# A nanobody against an Hpt domain-containing protein

The surface covered by the starting nanobody lies at the two ends of its target, an Hpt domain-containing protein from Desulfovibrionaceae. CDR3 runs along the target's N-terminal strand, while CDR1, CDR2 and the framework meet neighboring strand residues and the C-terminal tail. All structures and outcomes here are computed, and none has been measured.

Target: MKDKYVIVVDPVIAPIMPRYMELREQEHQDLMQALASGDPQQVALLGHRLKGTGASYGMDMLTELGTQLEQAGQTADLQTAEVVARRIRMFLDRIELVYPEGAP

Starting nanobody: QVQLVESGGGLVQAGGSLRLSCAASGFTGSIIYARWYRQAPGKEREWVAAIIIGDGSAYYADSVKGRFTISRDNAKNTVYLQMNSLKPEDTAVYYCNVIIRGLSGLSREYWGQGTQVTVSA

A model of the two together, with the target as the first chain:
């Protein structure tokens, strides 16, 4: 069995989950660009956005990582932000979405 | 090691009831999702019911709606299937399936070994 971050998708949000995941991929690309540019304000903004959506999509890990990223950006700690960005990448790579059978 | 122990199966007359239990042990963390499947002789295994452990939302195959109820007791790490108004076509081996989230957030899927339910006319 491979180790995965399993997310059981609430049927209410299931139709928009593919778009939600697509946005997380785009935001991670934006984060890597902000780190390359040395832009801590953009890092904090991206952290704030990630934190704000995690709980609604059952992704407490993203809420925690977003909080760390926001704080790192607010203190211009780009070394910590880079570590957090790599953890976000690992989470996104290891996520498995489970859609309940029989849900509308 | 994680163990799932199914129980509560047996022989029952049509119209009767059975309650299946699936007790999970040998892990830290929590069950986040549970399902029951069944497999009749010569048929493919089919999904019967599911429950999202966090909010208790339950879903059922059309063939069992109104007759079966999935539930859980989180303190006992146990999932139940209450089967009422049983029919001969409910005869099958019933399998429990759970997803357990560990403390790290990493999760795994587990299957029970099955319990036989036989419904006589």

Numbering is sequential along each chain, without an antibody scheme. Mutations are always in the binder, and each round is made from, and compared with, the best design so far.

## The two ends of the target

Problem 1. In CDR3, R108 forms a salt bridge with target D3. What does R to F at position 108 do?

Solution. The modelled interaction gets weaker. F108 rests against target K2, which apparently does not make up for the lost charge pair.

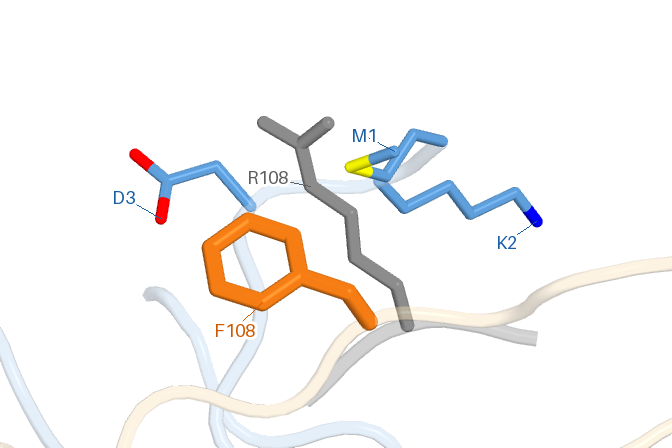
R to F at position 108 near target M1, K2 and D3, with the old side chain gray, the new one orange and target residues blue. Only one of the repeated predictions is pictured each time, with dashes for its possible hydrogen bonds; only those that persist from model to model count as bonds in the text.

Problem 2. CDR2's Y59 lies against target P100, G102 and A103. How does Y to Q at position 59 fare?

Solution. It is strongly disfavored by the calculation, which finds no reliable pose. A flexible amide probably cannot replace a flat ring against proline and exposed backbone.

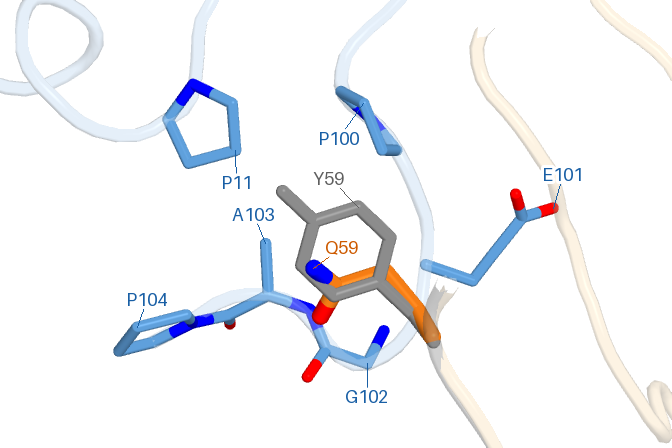
Y to Q at position 59, overlaid on the earlier pose near target P100 through P104.

Problem 3. CDR1's Y33 touches target V8, V98 and P100 and hydrogen-bonds to E101, while binder R108 pairs with target D3. What follows from Y to T at position 33 plus R to S at position 108?

Solution. The variant is predicted to bind far worse, and its placement is uncertain. Both side chains shrink, so either could be responsible.

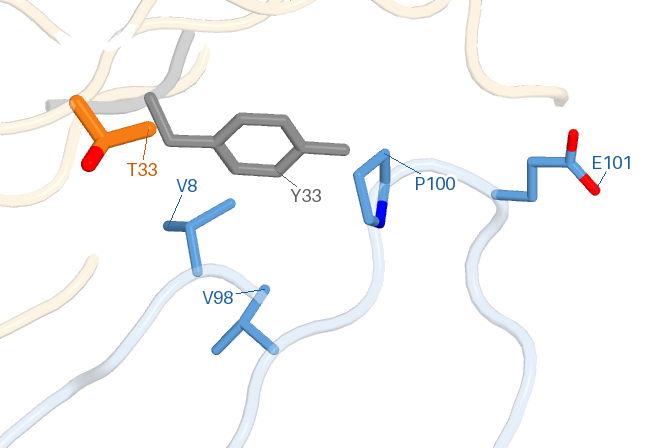
Y to T at position 33, with target V8, V98, P100 and E101.

Problem 4. Return to binder Y59, against target P100, G102 and A103. What about Y to L at position 59?

Solution. The modelled interaction gets much weaker, with no dependable pose. Hydrophobicity alone seems insufficient, suggesting that the ring's shape matters.

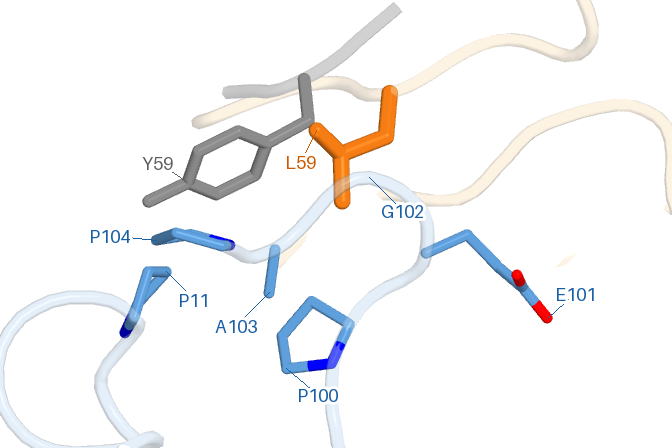
Y to L at position 59, with target P11 and P100 through P104.

## The patch around target V8

Problem 5. CDR2's I52 contacts target V8 and P100, and binder R108 pairs with target D3. How does I to V at position 52 fare alongside R to N at position 108?

Solution. The calculation favors the pair, which becomes the best design so far. V52 retains target V8, N108 only grazes target M1 through D3, and binder E109 gains contact with target M1. The salt bridge is evidently dispensable here, though neither mutation can be credited alone.

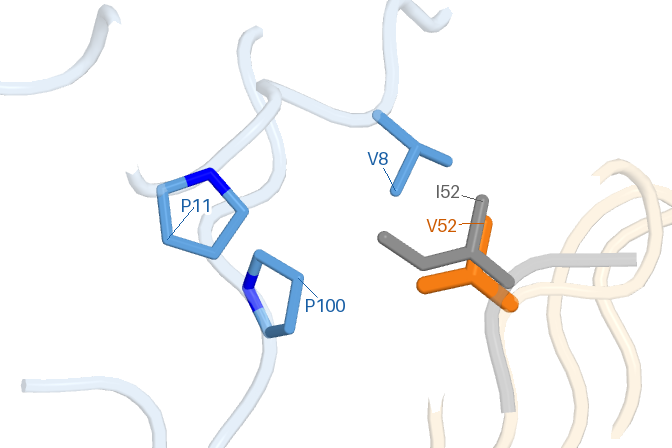
I to V at position 52, with target V8, P11 and P100.

Problem 6. Binder Y33 spans target V8, V98, P100 and E101; V52 touches target V8; and S104 brushes target Y5 and M61. What comes of Y to L at position 33, V to T at position 52 and S to N at position 104?

Solution. Predicted binding is worse. L33 keeps target V8 and P100, while T52 and N104 make only glancing contact. Target E101 loses its bonds to binder positions 33, 35 and 37, perhaps outweighing new packing by binder A50 and I99.

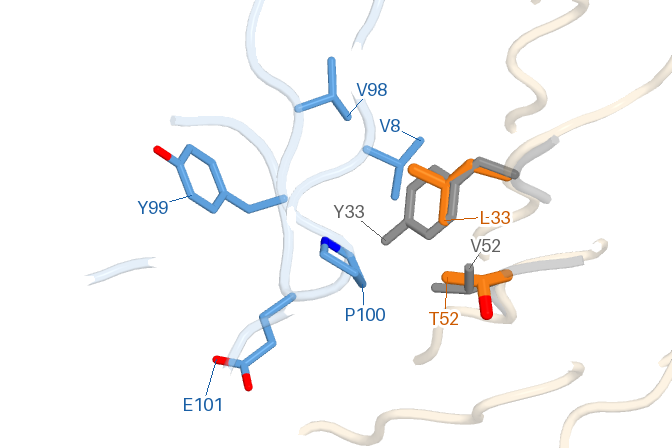
Y to L at position 33 and V to T at position 52, with target V8 and V98 through E101.

## The N-terminal strand and its flanks

Problem 7. Binder Y33 covers the V8 patch, I99 touches target M1 and V6, and R101 hydrogen-bonds to target V6's backbone. What happens with Y to L at position 33, I to V at position 99 and R to S at position 101?

Solution. The calculation heavily disfavors the set and cannot place it confidently. Trimming these side chains may loosen the hold on both target ends.

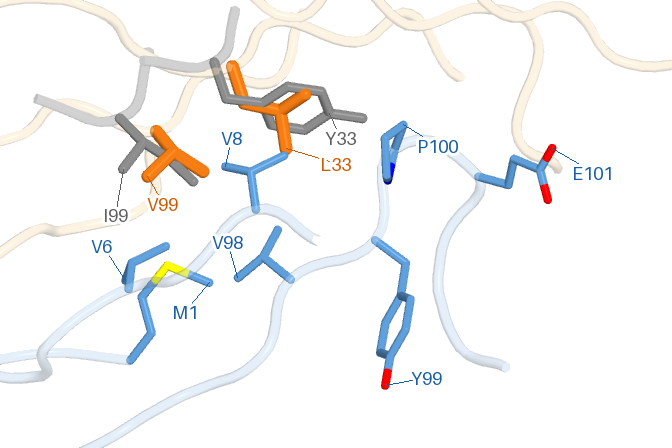
Y to L at position 33 and I to V at position 99, with target M1, V6, V8 and V98 through E101.

Problem 8. Binder R101 bonds to target V6's backbone, S104 skims target Y5 and M61, and G105 skims target K4 and Y5. How do R to D at position 101, S to G at position 104 and G to L at position 105 fare?

Solution. Much weaker binding is predicted, without a trustworthy pose. Aspartate cannot donate arginine's hydrogen bond, but the other mutations might also disturb the loop.

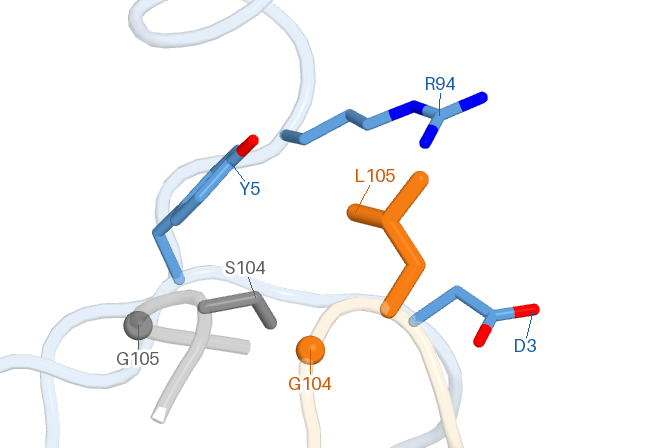
S to G at position 104 and G to L at position 105, overlaid on the earlier pose near target D3, Y5 and R94.

Problem 9. Binder I99 sits against target M1 and V6. What does I to V at position 99 do alone?

Solution. The modelled interaction weakens sharply, and no convincing pose remains. Losing one carbon suffices, suggesting a close fit, and could by itself explain round 7.

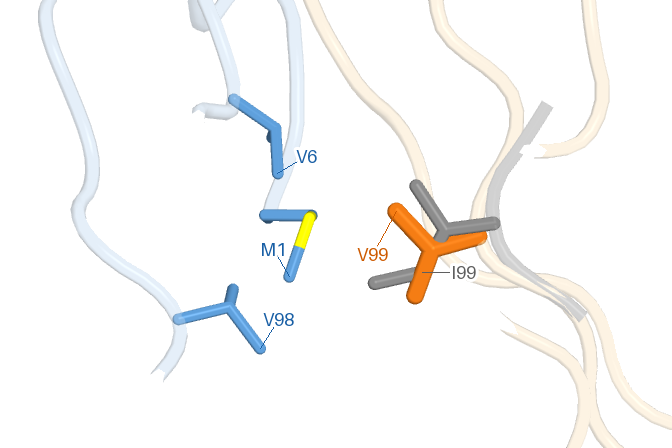
I to V at position 99, overlaid on the earlier pose near target M1, V6 and V98.

Problem 10. Binder V52 touches target V8, while S107 pairs backbone to backbone with target K4 and contacts V6. What about V to I at position 52 with S to L at position 107?

Solution. This is predicted to bind far worse, with no secure placement. The starting design accommodated I52, so suspicion falls on leucine crowding the backbone pairing.

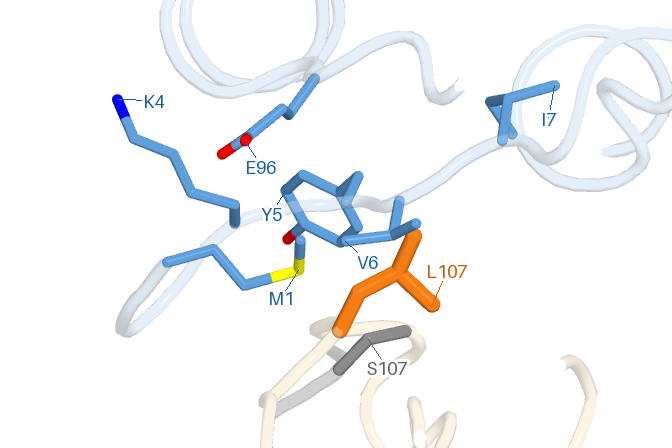
S to L at position 107, overlaid on the earlier pose near target K4 through I7 and E96.

Problem 11. Binder I32 touches target V8, R35 pairs with target E101, and Y59 lines the tail. What follows from I to K at position 32, R to L at position 35 and Y to S at position 59?

Solution. The calculation strongly disfavors them and settles on no pose. Given rounds 2 and 4, losing the ring may be enough.

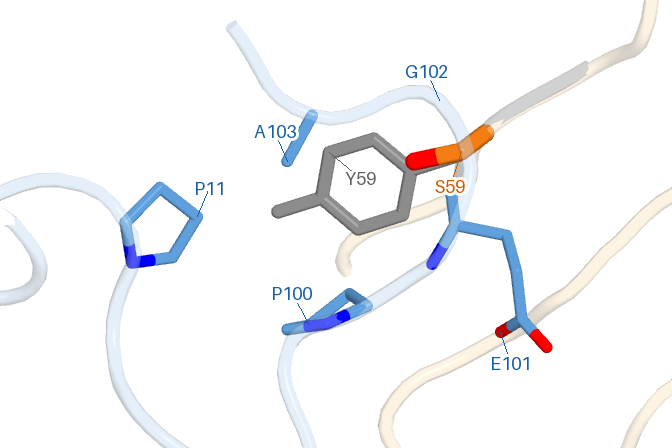
Y to S at position 59, overlaid on the earlier pose near target P11 and P100 through A103.

Problem 12. Binder G105 lightly touches target K4 and Y5. What does G to R at position 105 do?

Solution. The modelled interaction gets stronger, and the mutation is carried forward. R105 packs against target Y5 and M61 and forms a salt bridge with helical E64. Its length and charge probably suit this hydrophobic stretch ending in an acid. Binder S107 also gains a backbone bond to target D3, though binder I32 leaves target V8.

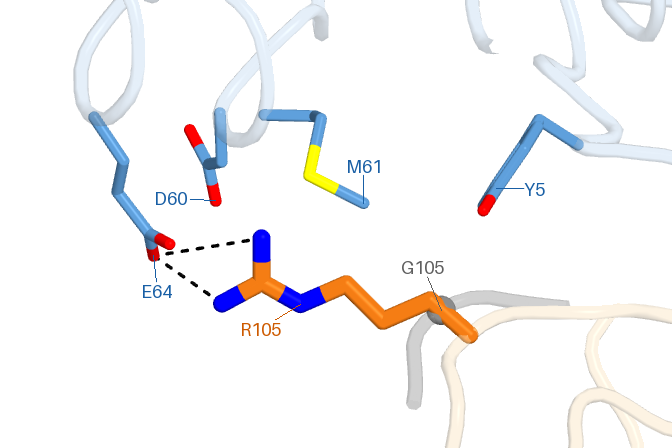
G to R at position 105, with target Y5, D60, M61 and E64.

## The tail and the N-terminus

Problem 13. Binder Y33 covers the V8 patch and bonds to target E101, A50 grazes that glutamate, and E109 bonds to target M1's backbone. How do Y to I at position 33, A to Q at position 50 and E to D at position 109 fare?

Solution. The variant is predicted to bind better and becomes the best design so far. I33 contacts target V8 and V98, Q50 hydrogen-bonds to target P100's backbone, and D109 keeps the bonds to target M1 while packing against it. Target E101 loses its polar partners, as in round 6, but binder R35 and W47 now meet target P104. The new hold on the tail may compensate, though no single mutation is isolated.

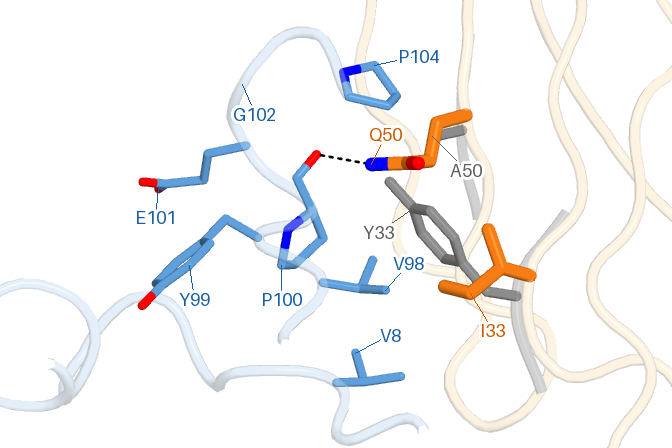
Y to I at position 33 and A to Q at position 50, with target V8, V98 through G102 and P104.

Problem 14. Binder Y59 now contacts target P100 and E101, S107 pairs with the backbone of target D3 and K4, and D109 holds target M1. What comes of Y to I at position 59, S to I at position 107 and D to S at position 109?

Solution. Predicted binding is far worse, and the pose shifts. I107 meets target V6 and V8, while I59 and S109 make only faint contact. The backbone bonds from positions 107 and 109 vanish, probably costing more than a new salt bridge between binder R35 and target E96 returns.

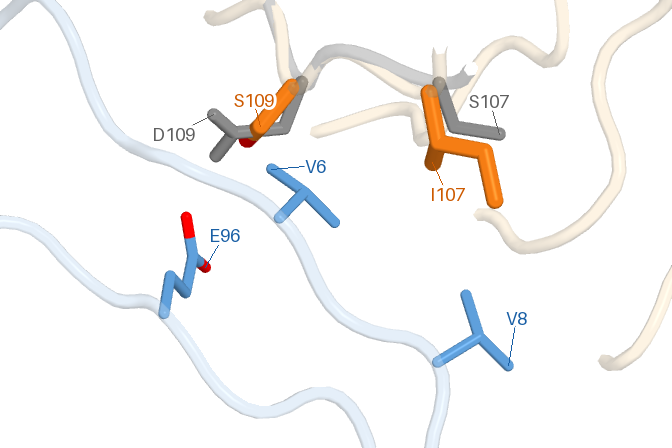
S to I at position 107 and D to S at position 109, with the old binder overlaid on the new pose near target V6, V8 and E96.

Problem 15. Binder I99 now rests on target M1. What about I to L at position 99?

Solution. The calculation strongly disfavors it. L99 touches target M1 and V6, while binder D109 stops packing against M1. The contacts hardly explain so large a drop; with valine also disfavored, isoleucine's exact shape may matter.

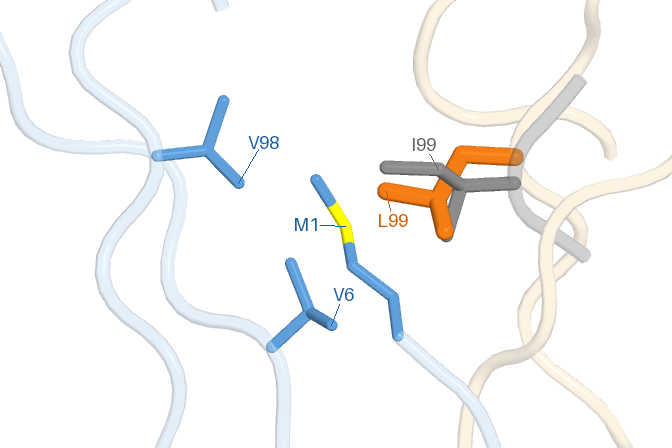
I to L at position 99, with target M1, V6 and V98.

Problem 16. Binder I32 touches target V6, V52 touches target V8 and P100, and Y59 touches target P100 and E101. What happens with I to N at position 32, V to P at position 52 and Y to V at position 59?

Solution. The modelled interaction gets far weaker, leaving no credible pose. Losing the ring is again a plausible cause, though proline could also distort CDR2.

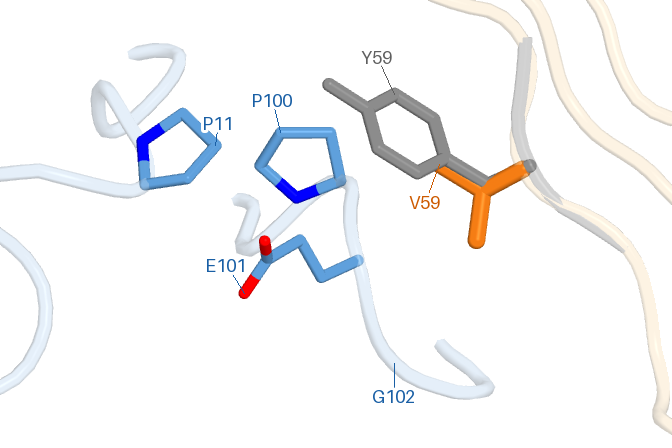
Y to V at position 59, overlaid on the earlier pose near target P11 and P100 through G102.

## The whole interface

The best design overall comes from round 13 and carries I33, Q50, V52, R105, N108 and D109. It is predicted to bind far better than the start, with a confidently modelled interface.

Final nanobody: QVQLVESGGGLVQAGGSLRLSCAASGFTGSIIIARWYRQAPGKEREWVAQIVIGDGSAYYADSVKGRFTISRDNAKNTVYLQMNSLKPEDTAVYYCNVIIRGLSRLSNDYWGQGTQVTVSA

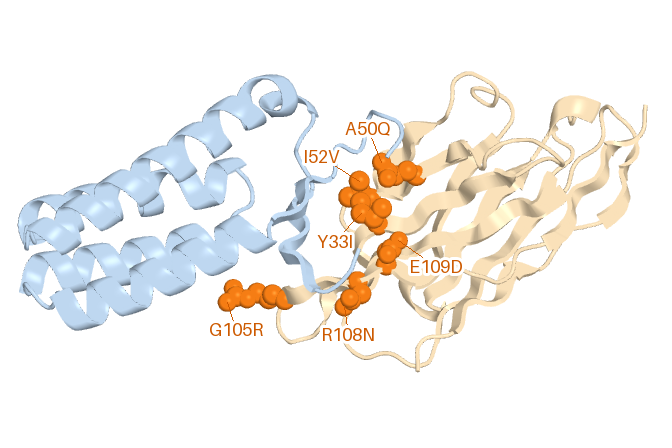
The final complex, with the target pale blue, the binder pale orange and side chains that differ from the start as orange spheres.

The predictions favor a CDR3 that follows the target's N-terminal backbone, with small S107, polar N108 and D109, and R101 bonding to target V6. They favor isoleucine at binder position 99 and arginine at 105, reaching target E64. Hydrophobic binder residues at 32, 33 and 52 cover target V6, V8 and V98, while Y59, Q50, W47 and R35 hold the tail. Salt bridges to target D3 and E101 appear optional.

Avoid replacing binder Y59 or I99, since every variant that did so was predicted to bind far worse. Bulky residues at 107 and loss of R101 also look risky, although those mutations were only tried in combination.